How do you grip a protein surface where greasy side chains, charges and exposed backbone sit side by side? That is the problem posed by a patch of strands and loops on our target, a C-type lysozyme inhibitor domain-containing protein from Alphaproteobacteria. Covering its carbon can pay, but polar groups pulled out of water need new partners.

Our binder is a nanobody. All the structures and binding effects here are computed, not measured.

Here is the target: MRTPEIRSLFQNALLLAAASYLLAGCDELTRFTQERYECGNNPNGLVEIDFREFKKGSEAAVTFTDETIKMPIIESSDERFTLASQGLIVRVDRGSGTIRLTRGTSYRNVKCKKSKFRM

And here is the starting nanobody: QVQLVESGGGLVQAGGSLRLSCAASGSTFSLYSMGWYRQAPGKQRDFLAVITSDGITTYADSVKGRFTISRDNAKNTAYLQMNSLKVEDTAVYYCAASSPDSGSKEYWGQGTQVTVSS

Residues are numbered sequentially, not by an antibody scheme. Each design edits the baseline, meaning the best binder so far.

## Design 1: T58S

For T58S, the predicted call is improved binding. In CDR2, Thr58 rests against the target's Gly87 and Ile89 and hydrogen-bonds to the backbone of Gln86 and Gly87. Serine keeps the packing but bonds to Gly87 and Leu88. Shedding the methyl may let the hydroxyl settle better into this loop. We carry Ser58 forward.

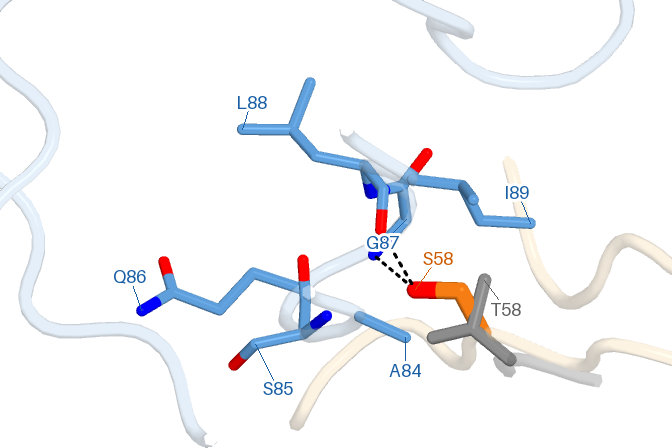
T58S beside target residues Ala84 to Ile89, with the old side chain gray, the new one orange and the target blue. Each close-up shows one of several predicted models, with close polar atoms joined by dashes; the discussion ignores those that don't recur across predictions.

## Design 2: S33R

It would seem that S33R leaves predicted affinity where it was. Ser33, in CDR1, touches and hydrogen-bonds to the target's Tyr107. Arginine keeps the touch, loses the bond and brings positive charge near the target's Arg100. Serine stays in the baseline.

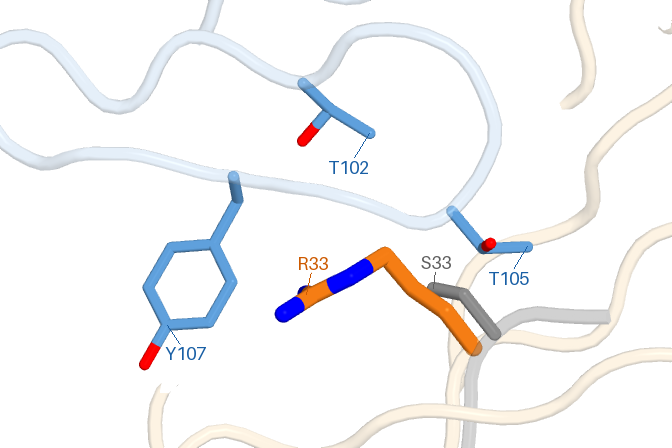
S33R with target residues Thr102, Thr105 and Tyr107.

## Design 3: Y59I

Next comes Y59I, and its modelled binding is weaker than the baseline's. Tyr59 in CDR2 pairs backbone to backbone with the target's Gly87. Isoleucine only grazes that loop, and the binder's Ser104 also loses its bond to target Arg108. Perhaps the side chain matters by positioning the main chain.

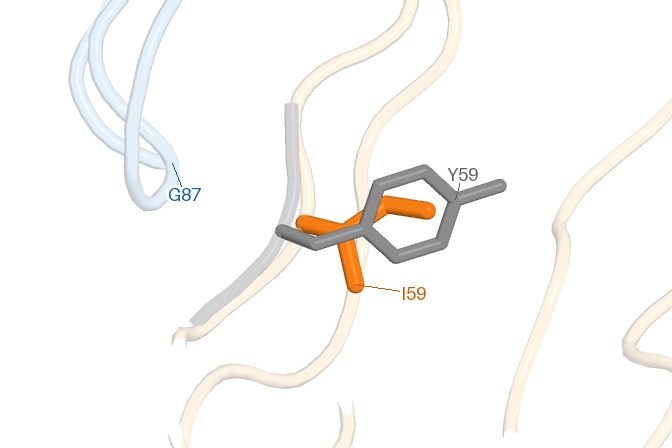
Y59I beside the target's Gly87.

## Design 4: S104W

S104W is predicted to weaken binding. Ser104, in CDR3, hydrogen-bonds to the target's Arg108 and Tyr107 backbone. Tryptophan instead leans on Ser106 and Tyr107, while the binder's Glu106 loses its bond to the target's Ser106 backbone. The added bulk apparently cannot repay those polar contacts.

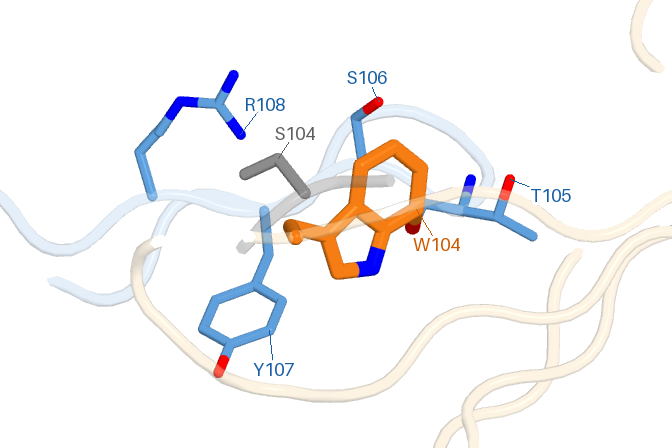
S104W along target residues Thr105 to Arg108.

## Design 5: P100G

Were the binder to take on P100G, we would expect an improvement in binding. Pro100 in CDR3 lies against the target's Tyr107, which glycine hardly reaches. But the binder's Asp101 now packs there, its Ser102 pairs with that tyrosine's backbone, and its Ser33 meets target Thr105.

Some hydrogen bonds go: from binder Tyr37 and Ser98 to target Thr105, and from binder Ser104 to target Arg108. Glycine's freedom plausibly lets the loop lie better along the strand, outweighing those losses. Gly100 joins the baseline.

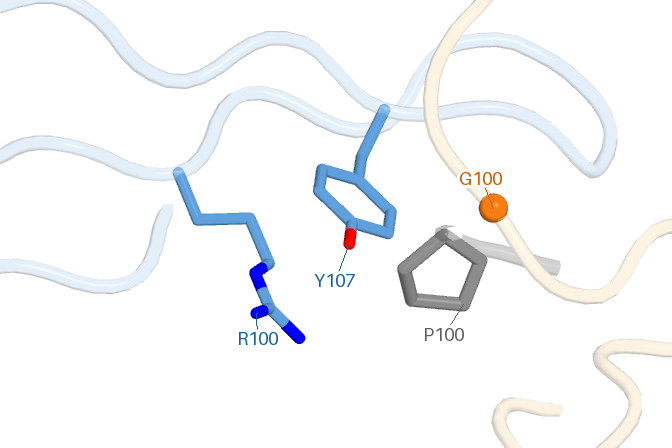
P100G with target residues Arg100 and Tyr107.

## Design 6: S102Q

The prediction for S102Q, in short, is a neutral change. Glutamine loses serine's hydrogen bond to the target's Arg108, but still lies against it and keeps the backbone pairing with Tyr107. The lost bond looks dispensable. We keep serine.

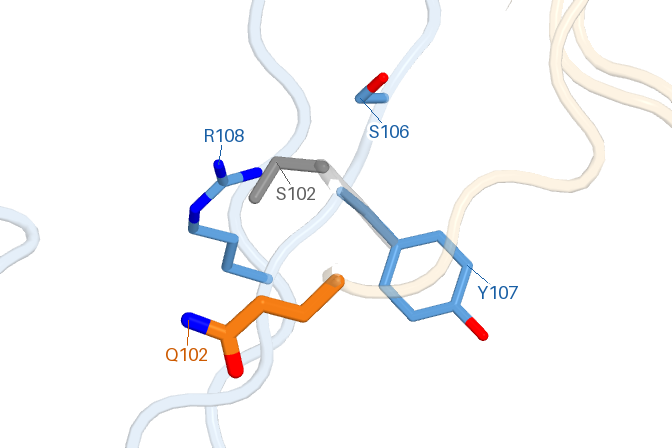
S102Q with target residues Ser106, Tyr107 and Arg108.

## Design 7: S33Y

For S33Y, the computed call is stronger binding than the baseline. Ser33 by now packs only against the target's Thr105, whereas tyrosine spans Thr102, Thr105 and Tyr107. The binder's Tyr37 gains hydrogen bonds to Thr105, though its Val50 and Glu106 lose contacts there. A broad, uncharged ring seems to suit this patch, where arginine brought no gain. We carry Tyr33 forward.

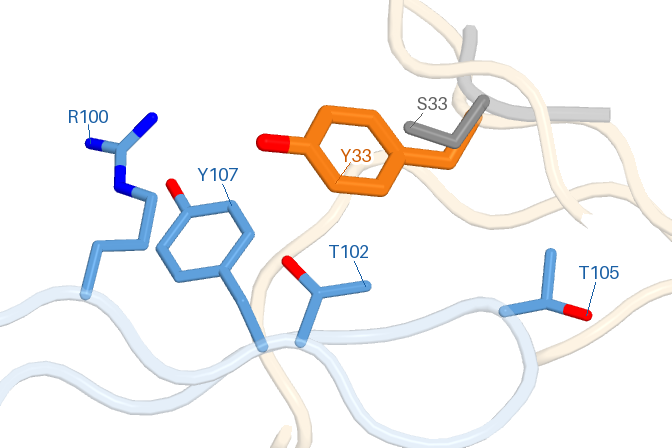
S33Y among target residues Arg100, Thr102, Thr105 and Tyr107.

## Design 8: G100L

G100L, it would seem, leaves predicted affinity lower. Where glycine makes little contact, leucine's backbone hydrogen-bonds to the target's Tyr107, but the binder's Tyr33 comes away from target Thr105. A side chain here may disturb the fit of its neighbours.

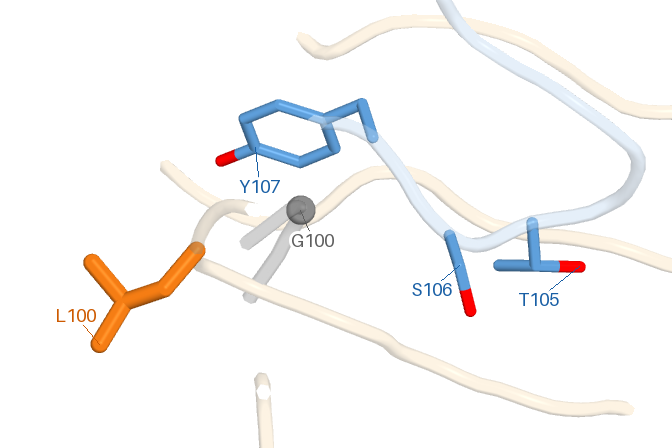
G100L with target residues Thr105, Ser106 and Tyr107.

## Design 9: S58A

Now consider S58A, whose computed binding is weaker than the baseline's. Alanine still sits against the target's Gly87 and Ile89, but serine's bonds to the backbone of Ser85, Gly87 and Leu88 disappear. With no other contacts changing, this points to the hydroxyl.

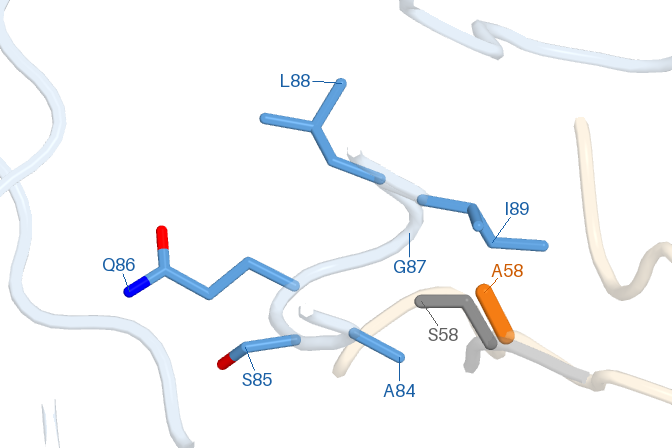
S58A beside target residues Ala84 to Ile89.

## Design 10: M34N

M34N has essentially no predicted effect on binding. Methionine and asparagine at this CDR1 position both merely brush the target's Thr105, so there is little contact to gain or lose. Met34 stays.

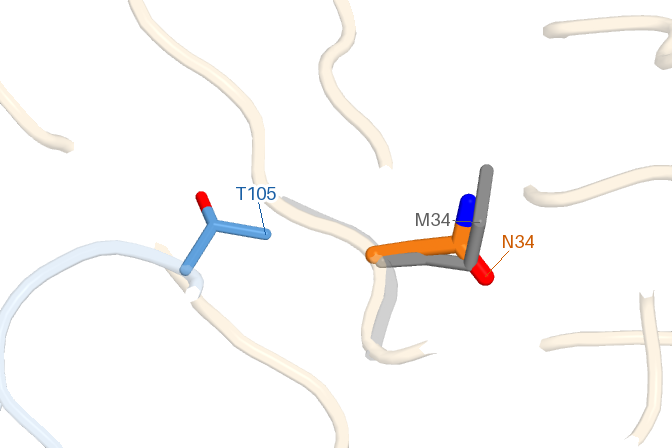
M34N near the target's Thr105.

## Design 11: I56F

Were the binder to adopt I56F, we would expect much the same binding. Ile56 in CDR2 rests on the target's Ile89, while phenylalanine contacts Ile74, Glu75 and Thr82 instead. It looks like an even trade of packing, and isoleucine stays.

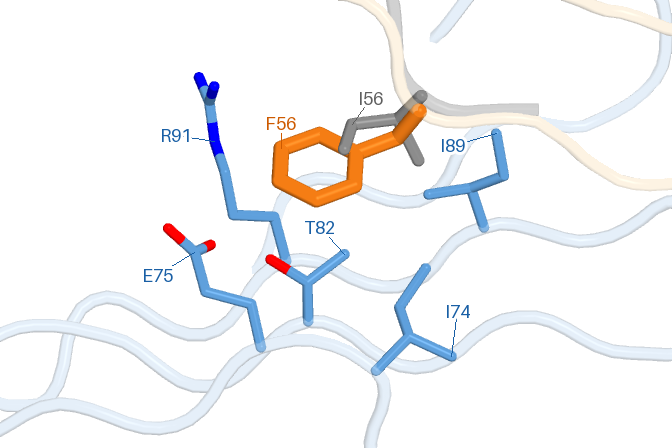
I56F among target residues Ile74, Glu75, Thr82 and Ile89.

## Design 12: I56S

The prediction for I56S comes down to a setback. Serine still touches the target's Ile89, and the binder's Asp54 even gains a salt bridge to target Arg80. The contacts alone don't explain this, though a small polar residue may cover the greasy surface less well than isoleucine or phenylalanine.

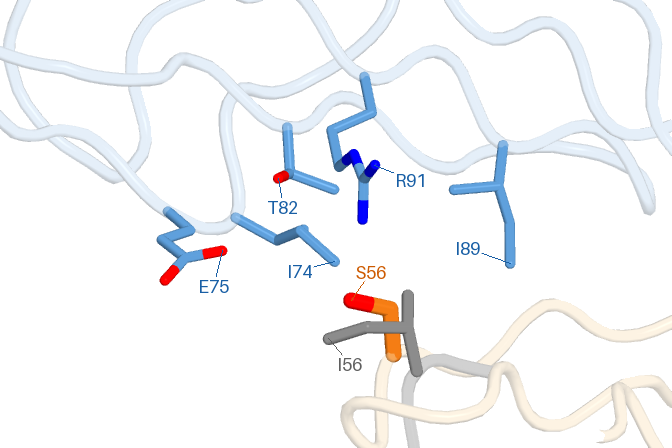
I56S among target residues Ile74, Thr82, Ile89 and Arg91.

## Design 13: G100F

For G100F, the predicted call is weakened binding. Unlike glycine, phenylalanine packs against the target's Tyr107 and Asn109, and its backbone bonds to Tyr107. Yet binder Tyr33 loses target Thr105, and binder Ser102 loses its hydrogen bonds to target Tyr107 and Arg108. As with leucine, local gains seem to cost more elsewhere.

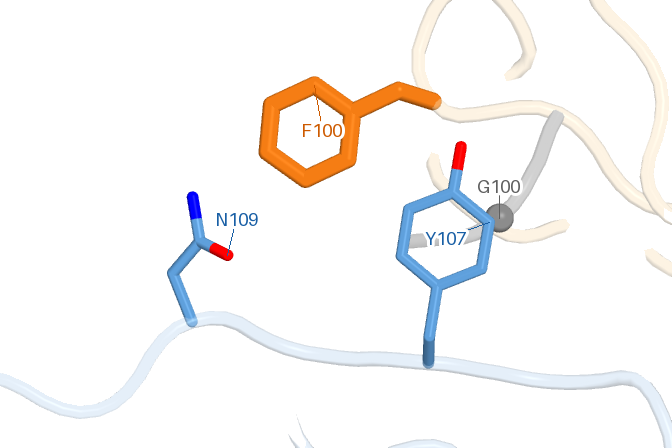
G100F with target residues Tyr107 and Asn109, the old binder laid onto the new pose.

## Design 14: T52S

T52S appears to leave modelled affinity where it was. Either residue at this CDR2 position only skims the target's Ile89, so the methyl probably matters little. The baseline keeps threonine.

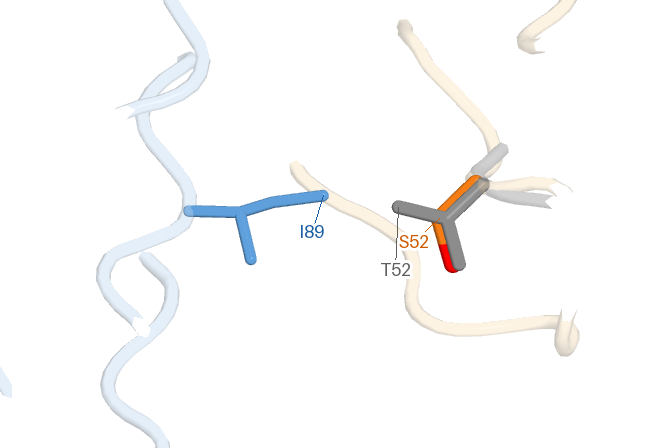
T52S near the target's Ile89.

## Design 15: S102D

We turn to S102D, whose predicted binding is on par with the baseline's. Aspartate forms a salt bridge with the target's Arg108 in place of serine's hydrogen bond, but gives up the backbone pairing with Tyr107. Gain and loss may cancel, and Ser102 stays.

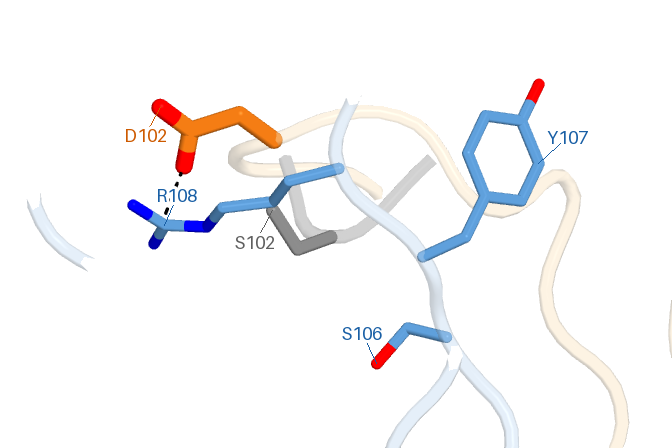
S102D with target residues Ser106, Tyr107 and Arg108.

## Design 16: S58D

S58D is predicted to weaken binding severely. Aspartate still hydrogen-bonds to the target's backbone, now at Gln86, Gly87 and Leu88. The binder's Tyr37 loses its bonds to target Thr105, although binder Val50 and Glu106 gain contacts there and binder Asp61 meets target Gln86.

Why so large a fall with so much contact? One likely reason is the cost of stripping water from a carboxylate and crowding it into a spot suited to a small, neutral hydroxyl.

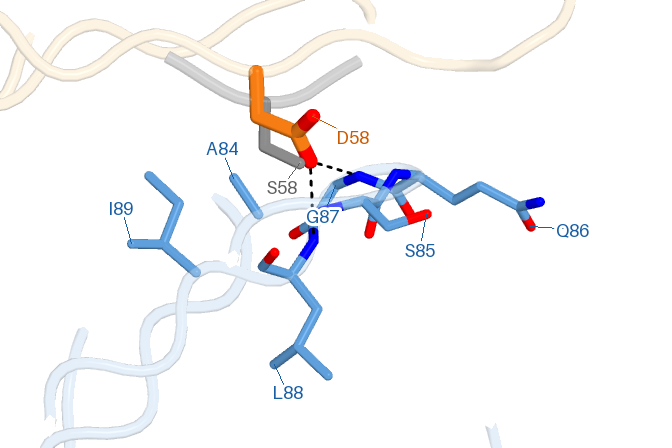
S58D beside target residues Ala84 to Ile89.

## Design 17: S99P

Were the binder to carry S99P, we would expect no real change in binding. Neither residue at this CDR3 position makes lasting contact with the target, and the loop seems to tolerate proline's stiffness here. Serine stays.

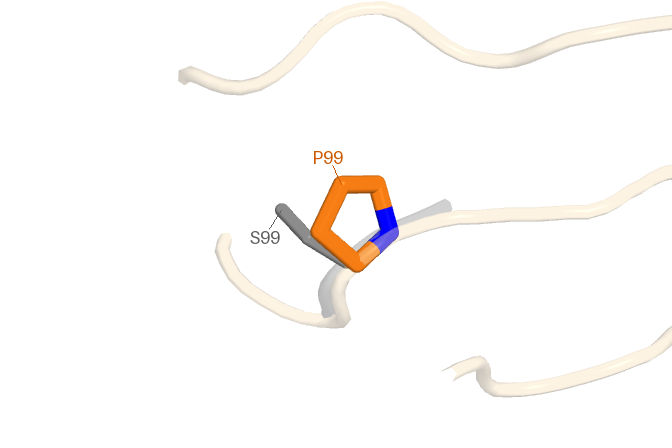
S99P, with no target residue close enough to draw.

## What this target wants

The best design combines T58S+P100G+S33Y. Its predicted binding is far better than the starting nanobody's, and its interface is modelled with confidence.

Here is its sequence: QVQLVESGGGLVQAGGSLRLSCAASGSTFSLYYMGWYRQAPGKQRDFLAVITSDGITSYADSVKGRFTISRDNAKNTAYLQMNSLKVEDTAVYYCAASSGDSGSKEYWGQGTQVTVSS

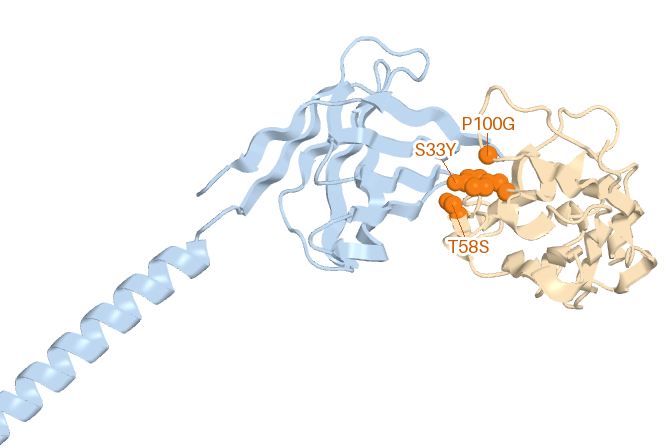
The final complex, with the target pale blue, the binder pale orange and the side chains changed by T58S+P100G+S33Y as orange spheres.

So what do the predictions favor? In CDR2, they favor a small hydroxyl at 58 to bond with the target's backbone around Gly87, Tyr59 kept for its backbone pairing, and a sizeable hydrophobic residue at 56. In CDR1, they favor tyrosine at 33, spread across the target's Thr102, Thr105 and Tyr107. In CDR3, they favor glycine at 100, with the binder's Asp101 and Ser102 lying along the target's Tyr107 and Arg108. Position 102 also accepts glutamine or aspartate.

Around these sit contacts that no edit tests directly: framework Tyr37 with target Thr105, framework Phe47 with target Gly87 and Gly104, and the salt bridge from binder Asp54 to target Arg91.

On the binder, the predictions argue against aspartate at 58 above all, and also against losing that hydroxyl, shrinking 56 to serine, placing isoleucine at 59, or adding bulk at 100 or 104. They favor a close fit to the target's exposed backbone, with extra packing only where it leaves that fit intact.